The target was the (S)-ureidoglycine aminohydrolase cupin domain-containing protein from Actinomycetes.

Target sequence: MSELAAGQGVDASDVALQHTAVEDWQRVTGDPTTASAPLGSLGELEIGLWEMSGGTMRDVEADEFFVVLTGAGVIDFDDPGLPPLQIGPGSVVRLADGMHTTWTITDGPLRKLYLT

Starting nanobody (VHH), numbered sequentially along the chain: QVQLQESGGGLVQPGGSLTLSCAASGYTSGIAATGWFRQAPGKENEGVAAITYNGGSITYADSVKGRFTISRDNAKDTVYLRMNSLKPEDTAIYYCASLVPGRSPYTFEYYWGQGTQVTVSS

All structures and outcomes described here were computed, and none came from measurement.

## Trial 1: Pro101

Binder Pro101, a CDR3 residue resting against target Val60, was changed to Tyr. Predicted binding was greatly reduced, and the variant could not be placed reliably on the target. The broad aromatic ring may have fitted poorly where the compact proline had sat.

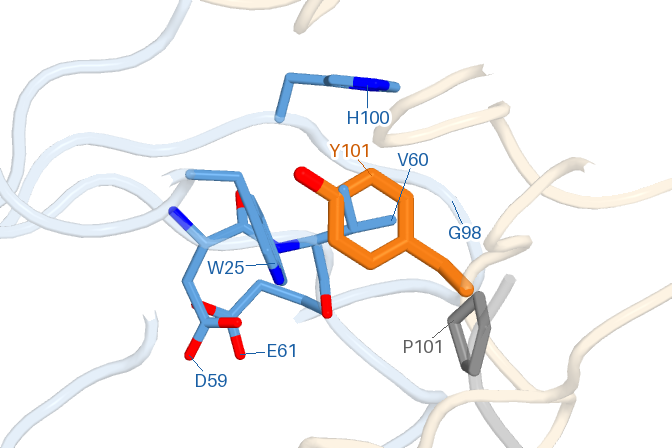
Pro101 to Tyr overlaid on the parent's pose, with the old side chain gray, the new one orange and target residues, including Trp25 and Val60, blue. Throughout, dashed lines are the polar contacts of just the one model drawn; a bond that most other predictions lack is treated as absent in the text.

## Trial 2: Tyr53

The edit Tyr53 to Arg replaced a CDR2 ring that lay against target His100. The predicted effect was strongly negative. No dependable binding mode emerged, possibly because a flexible, positively charged side chain was a poor substitute for a ring beside the histidine.

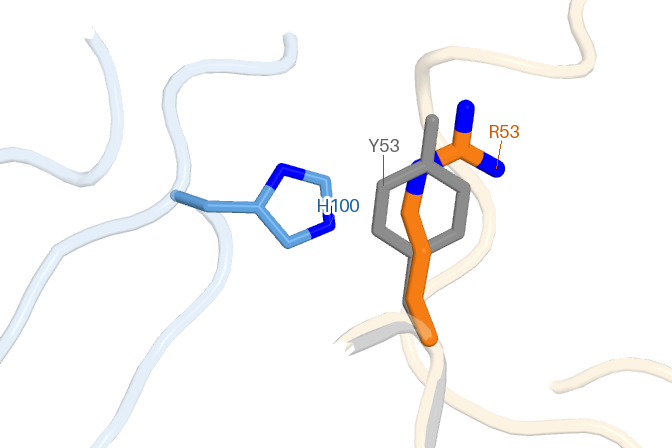
Tyr53 to Arg overlaid on the parent's pose, beside target His100.

## Trial 3: Leu99 and Phe108

This trial combined Leu99 to Asn with Phe108 to Ile in CDR3. Both original residues contacted target Trp25, and Phe108 also met target Val60. By the model, the variant was far less likely to bind, and its placement was uncertain. Both edits probably removed nonpolar cover from the tryptophan, although their effects were not separated.

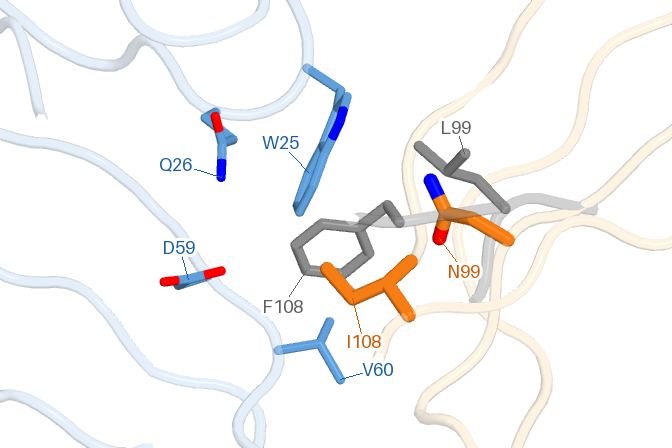
Leu99 to Asn and Phe108 to Ile overlaid on the parent's pose, with target Trp25, Gln26, Asp59 and Val60.

## Trial 4: Ile31

In CDR1, Ile31 to Arg altered a residue whose backbone hydrogen-bonded to target His100. The edit was predicted to destabilize the complex severely and left no trustworthy structure. Arginine can make the same backbone bond, so its length or charge may instead have disturbed the seating of the loop.

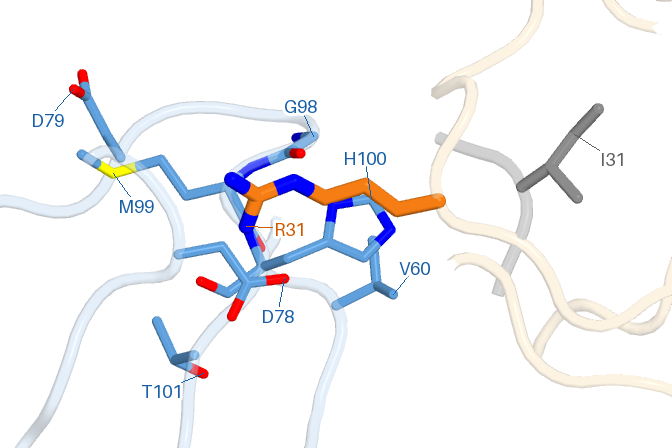
Ile31 to Arg overlaid on the parent's pose, with target residues including Asp78, Asp79 and His100.

## Trial 5: Asn54

Asn54 of CDR2, which only grazed target Arg58 and Asp78, was changed to Glu. Predicted binding was sharply reduced, with no well-defined arrangement of the chains. Glutamate might have paired with the arginine, but its extra length or repulsion from the aspartate could have outweighed that attraction.

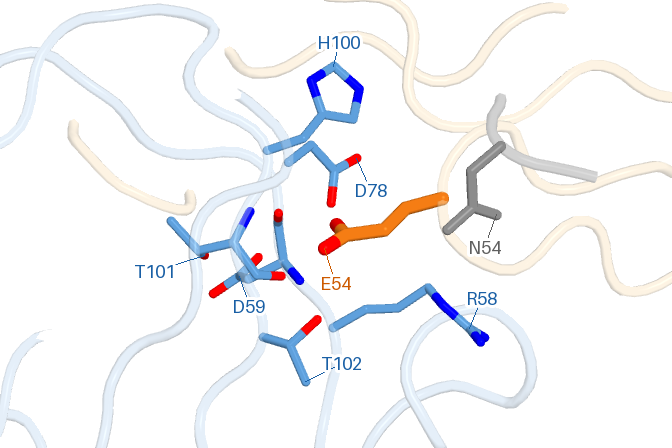
Asn54 to Glu overlaid on the parent's pose, with target residues including Arg58, Asp78 and Thr102.

## Trial 6: Ala32 and Tyr106

Ala32 to Tyr in CDR1 was paired with Tyr106 to Val in CDR3. Ala32 had contacted target Trp25 and Val60. Tyr106 had lain against target Ser36, Trp50 and Tyr114 while hydrogen-bonding to Glu64 and Lys112. The predicted effect was large and negative, and no reliable complex was obtained. Valine lacks the ring and hydroxyl that suited this partly aromatic, partly charged site, but crowding at binder position 32 could also have contributed.

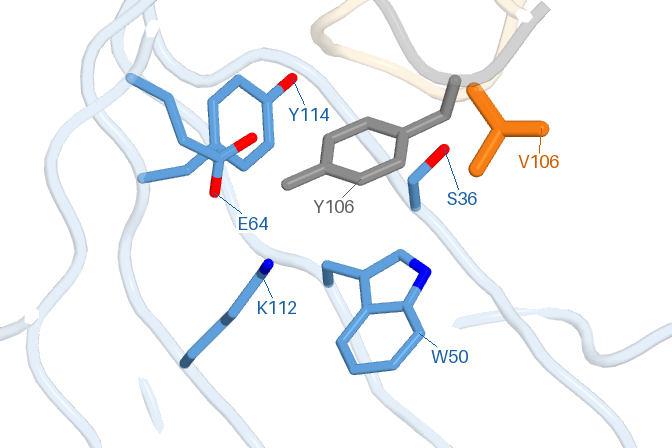
Tyr106 to Val overlaid on the parent's pose, with target Ser36, Trp50, Glu64, Lys112 and Tyr114.

## Trial 7: Leu99

The single edit Leu99 to Gln replaced a CDR3 contact with target Trp25. The model rated the variant much less likely to bind and could not position it with confidence. Because glutamine is close to leucine in size, the result suggested that a polar amide was poorly suited to this spot against the indole ring.

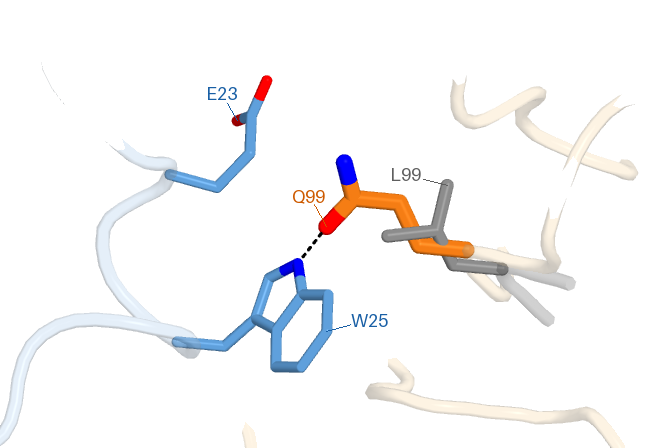
Leu99 to Gln, with target Glu23 and Trp25.

## Trial 8: Gly30 and Pro105

The edits were Gly30 to Asp in CDR1 and Pro105 to Ile in CDR3. Gly30 had brushed target Val60 and Gly98, while Pro105 had rested on target Glu46 and Thr116. Together they were predicted to destabilize the complex greatly, and the interface was left unresolved. Glycine permits unusual backbone angles and proline restricts them, so either replacement may have reshaped its loop.

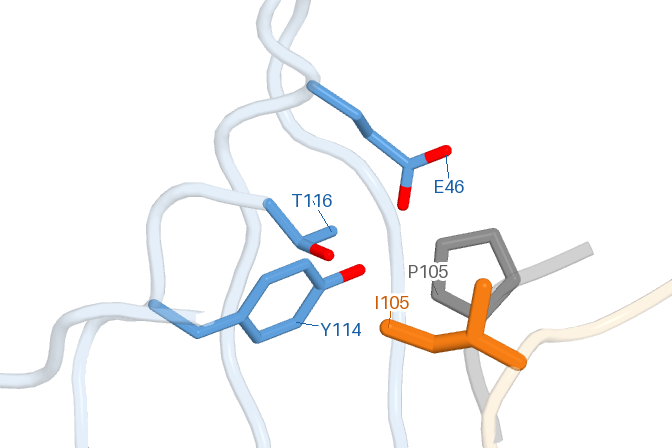
Pro105 to Ile, with target Glu46, Tyr114 and Thr116.

## Trial 9: Thr52

With the starting design still the parent, Thr52 to Ile changed a CDR2 residue in contact with target Trp25. Predicted binding was improved, and the variant became the parent.

Ile52 stayed against the tryptophan. Nearby, binder Asn54 settled against target Arg58, hydrogen-bonded to it through its own backbone, and bonded to the backbone of target Thr101. Binder Ala32 and Tyr53 lost their packing with target Val60 and His100, respectively. Exchanging a hydroxyl for more hydrocarbon probably suited the indole ring and may have repositioned CDR2.

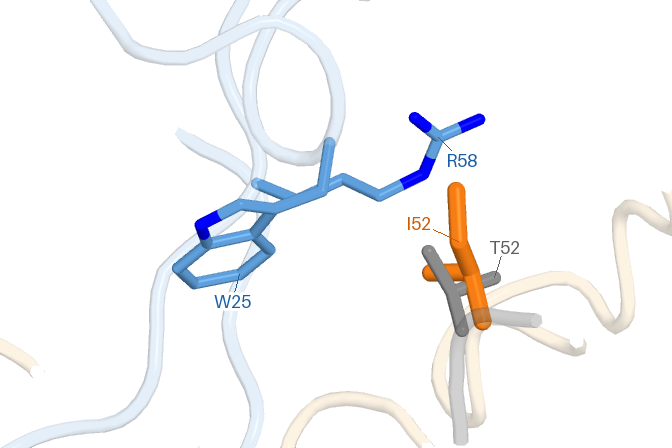
Thr52 to Ile, with target Trp25 and Arg58.

## Trial 10: Leu99

Binder Leu99, still against target Trp25, was changed to its isomer Ile. The predicted effect was negative, and the edit was dropped. Ile99 kept the tryptophan contact and binder Ile52 gained one with target Arg58, but binder Phe108 drew away from target Val60. Branching closer to the backbone may have shifted the cluster, implying that shape mattered here as well as nonpolar character.

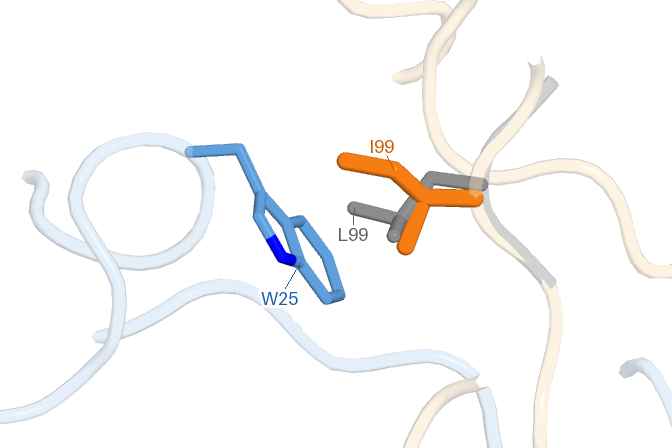
Leu99 to Ile, beside target Trp25.

## Trial 11: Tyr27 and Pro101

Tyr27 to Phe in CDR1 was combined with Pro101 to Arg in CDR3. Tyr27 had leaned on target Asp97 and hydrogen-bonded to it and to the backbone of target Gly98, while Pro101 had contacted target Val60. The pair was predicted to stabilize the complex, and both edits were carried forward.

Phe27 lay against target Asp97 and Gly98 without the hydrogen bonds, and Arg101 reached across target Val60 and Ala62. Binder Tyr106 lost its bond to target Lys112. Unlike the tyrosine tried at position 101, arginine offered a flexible chain and a charge that may have suited this acidic stretch of the target. The trial did not isolate either edit.

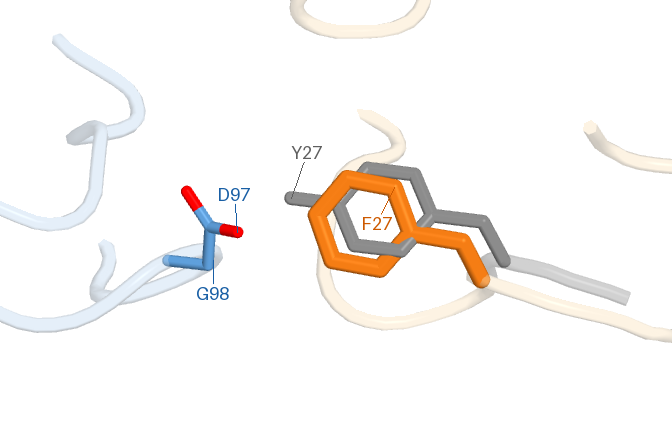
Tyr27 to Phe, with target Asp97 and Gly98.

## Trial 12: Ser29 and Asn54

Ser29 to His in CDR1 accompanied Asn54 to Val in CDR2. The Ser29 backbone had hydrogen-bonded to target His100. Asn54 had contacted target Arg58 and Asp78, with hydrogen bonds to Arg58, Thr101 and Thr102. Predicted binding was greatly reduced.

His29 only skimmed target Val60, Asp97 and Gly98, and binder Phe27 lost its Gly98 contact. Val54 kept the backbone bond to target Arg58 and lay against it and His100, but made no bonds to the threonines. A new backbone bond from binder Gly55 to target Asp78 evidently did not compensate. Bulk at position 29, loss of the amide at 54, or both may have been responsible.

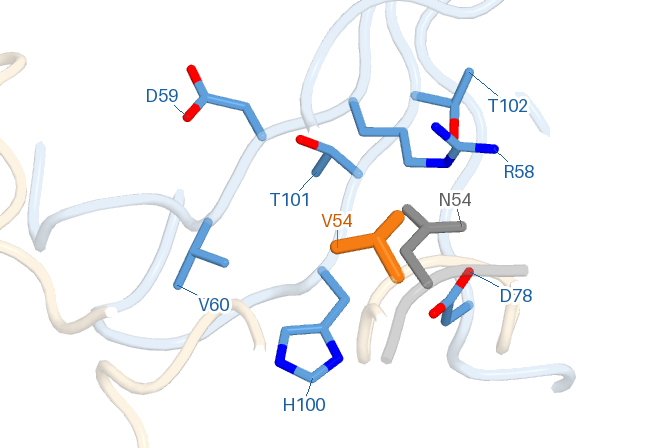
Asn54 to Val, with target residues including Arg58, His100, Thr101 and Thr102.

## Trial 13: Phe27 and Tyr53

The binder edits were Phe27 to Tyr and Tyr53 to Gln. Phe27 had covered target Asp97 and Gly98, whereas Tyr53 had made only marginal contact with target His100. The variant was less likely to bind, by the model.

Tyr27 touched and hydrogen-bonded to target Asp97, and Gln53 rested on target His100. Binder Pro105 gained contact with target Tyr114, and binder Tyr106 regained its bond to target Lys112. However, hydrogen bonds were lost from binder Ile31 to target His100 and from binder Asn54 to target Thr101 and Thr102. These losses, attributable to neither edit alone, may have outweighed the gains.

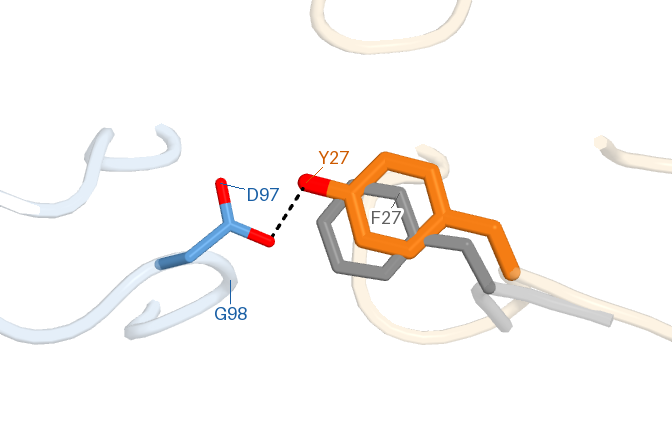
Phe27 to Tyr, with target Asp97 and Gly98.

## Trial 14: Ala33

Ala33, a CDR1 residue with no consistent target contact, was changed to Glu. The predicted effect was positive, and this design became the parent. Glu33 just reached target Trp25, and binder Tyr106 recovered its hydrogen bond to target Lys112. That bond had also returned in trial 13, so the contacts did not fully explain the gain.

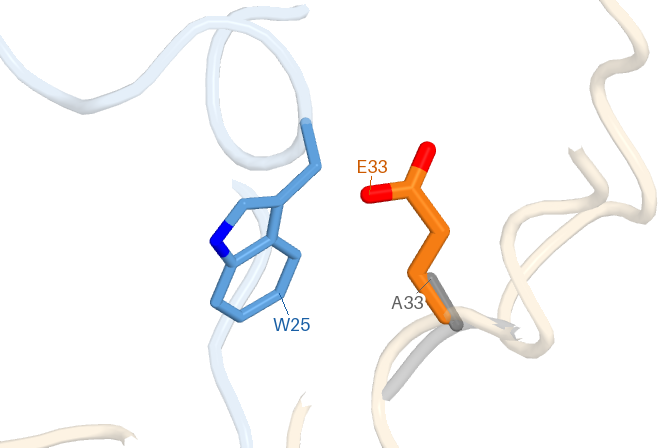
Ala33 to Glu, near target Trp25.

## Trial 15: Phe27 and Tyr53

Phe27 to Trp enlarged the binder ring against target Asp97 and Gly98, while Tyr53 to Gly removed the one lightly touching target His100. Predicted binding was reduced. Trp27 retained only the Asp97 contact, Gly53 had no lasting partner, and binder Asn54 lost its hydrogen bonds to target Arg58, Thr101 and Thr102. Glycine may have loosened CDR2, or the larger ring may have shifted the binder.

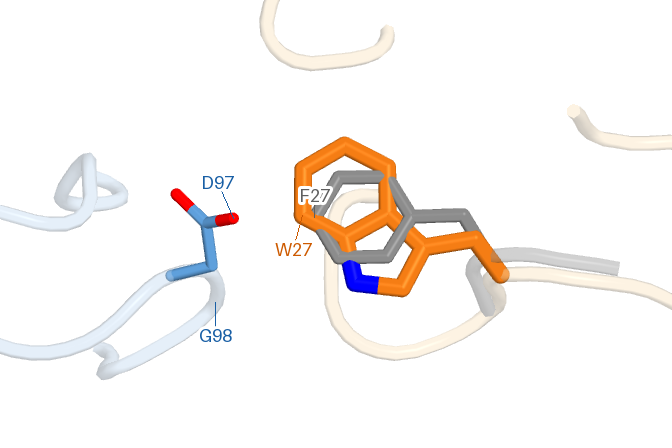
Phe27 to Trp, with target Asp97 and Gly98.

## Trial 16: Ser104

In CDR3, Ser104 to Arg changed a residue that made no persistent contact with the target. Predicted binding was essentially unchanged, and the parent was retained. Arg104 also stayed clear of the target, so its added size and charge were probably accommodated by solvent.

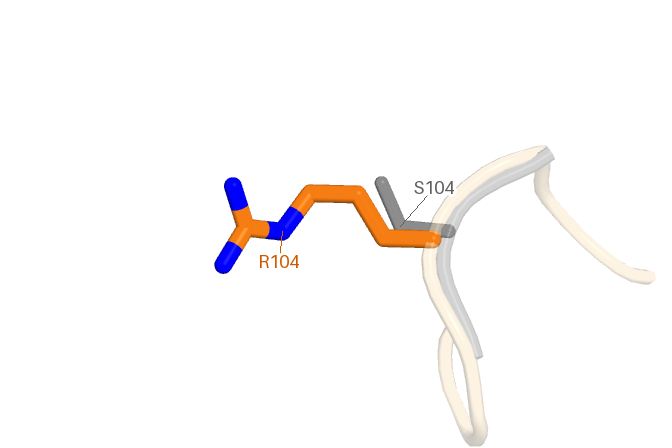
Ser104 to Arg, with no target residue near enough to be drawn.

## Trial 17: Ser29

Binder Ser29, whose backbone bonded to target His100, was changed to Tyr. The edit was predicted to destabilize the complex markedly. Tyr29 lacked that bond and only grazed target Gly98. Binder Phe27 came away from target Asp97 and Gly98, and binder Asn54 lost its backbone bond to target Arg58, although binder Tyr53 gained contact with target Asp78 and His100. Together with trial 12, this suggested that a ring at position 29 displaced CDR1.

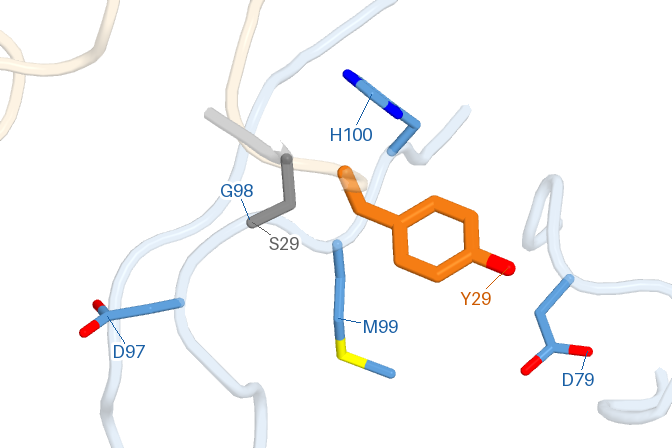
Ser29 to Tyr, with target residues including Asp97, Gly98 and His100.

## Final design and target preferences

The best design came from trial 14 and carried Tyr27 to Phe, Ala33 to Glu, Thr52 to Ile and Pro101 to Arg. Its predicted binding was greatly improved over the start, and its interface was modelled with confidence.

Final sequence: QVQLQESGGGLVQPGGSLTLSCAASGFTSGIAETGWFRQAPGKENEGVAAIIYNGGSITYADSVKGRFTISRDNAKDTVYLRMNSLKPEDTAIYYCASLVRGRSPYTFEYYWGQGTQVTVSS

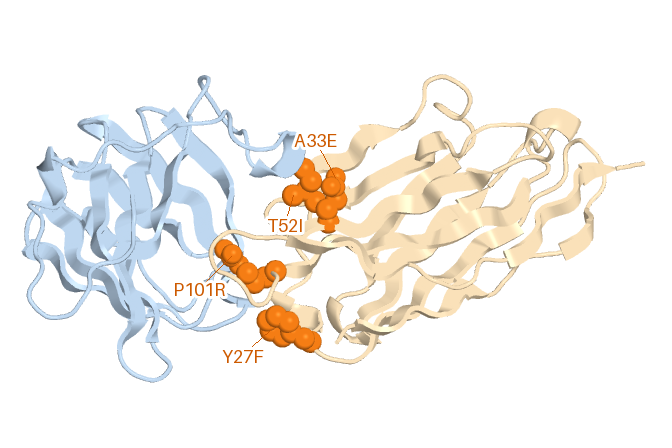
The whole final complex, with the target pale blue, the binder pale orange and side chains that differ from the start as orange spheres.

The predictions favored nonpolar cover for target Trp25, supplied by binder Ala32, Ile52, Leu99 and Phe108, the last also meeting target Val60. Single edits supported isoleucine over threonine at 52, and leucine over glutamine or isoleucine at 99. At a second patch, binder Pro105 lay against target Glu46, Tyr114 and Thr116, while binder Tyr106 offered a ring to target Ser36, Trp50 and Tyr114 and a hydrogen bond to Lys112. Binder positions 32, 105, 106 and 108 were edited only in pairs, so their individual requirements were less certain.

Among polar contacts, the model favored backbone bonds from binder Ser29 and Ile31 to target His100, and a short neutral amide at binder position 54, which bonded to target Thr101 and Thr102 and, through its backbone, to Arg58. Binder Phe27 and Arg101 were favored as a pair. In the final complex, the ring covered target Asp97 and Gly98, and the arginine formed a salt bridge with target Asp59 and a hydrogen bond to the Val60 backbone. Glutamate was preferred at binder position 33 for unclear reasons.

As single binder edits, the predictions disfavored Tyr at 29 or 101, Arg at 31 or 53, Glu at 54, and Gln or Ile at 99. They also disfavored the paired edits that broke the hydrogen bonds of Asn54 or replaced the loop-shaping Gly30 and Pro105.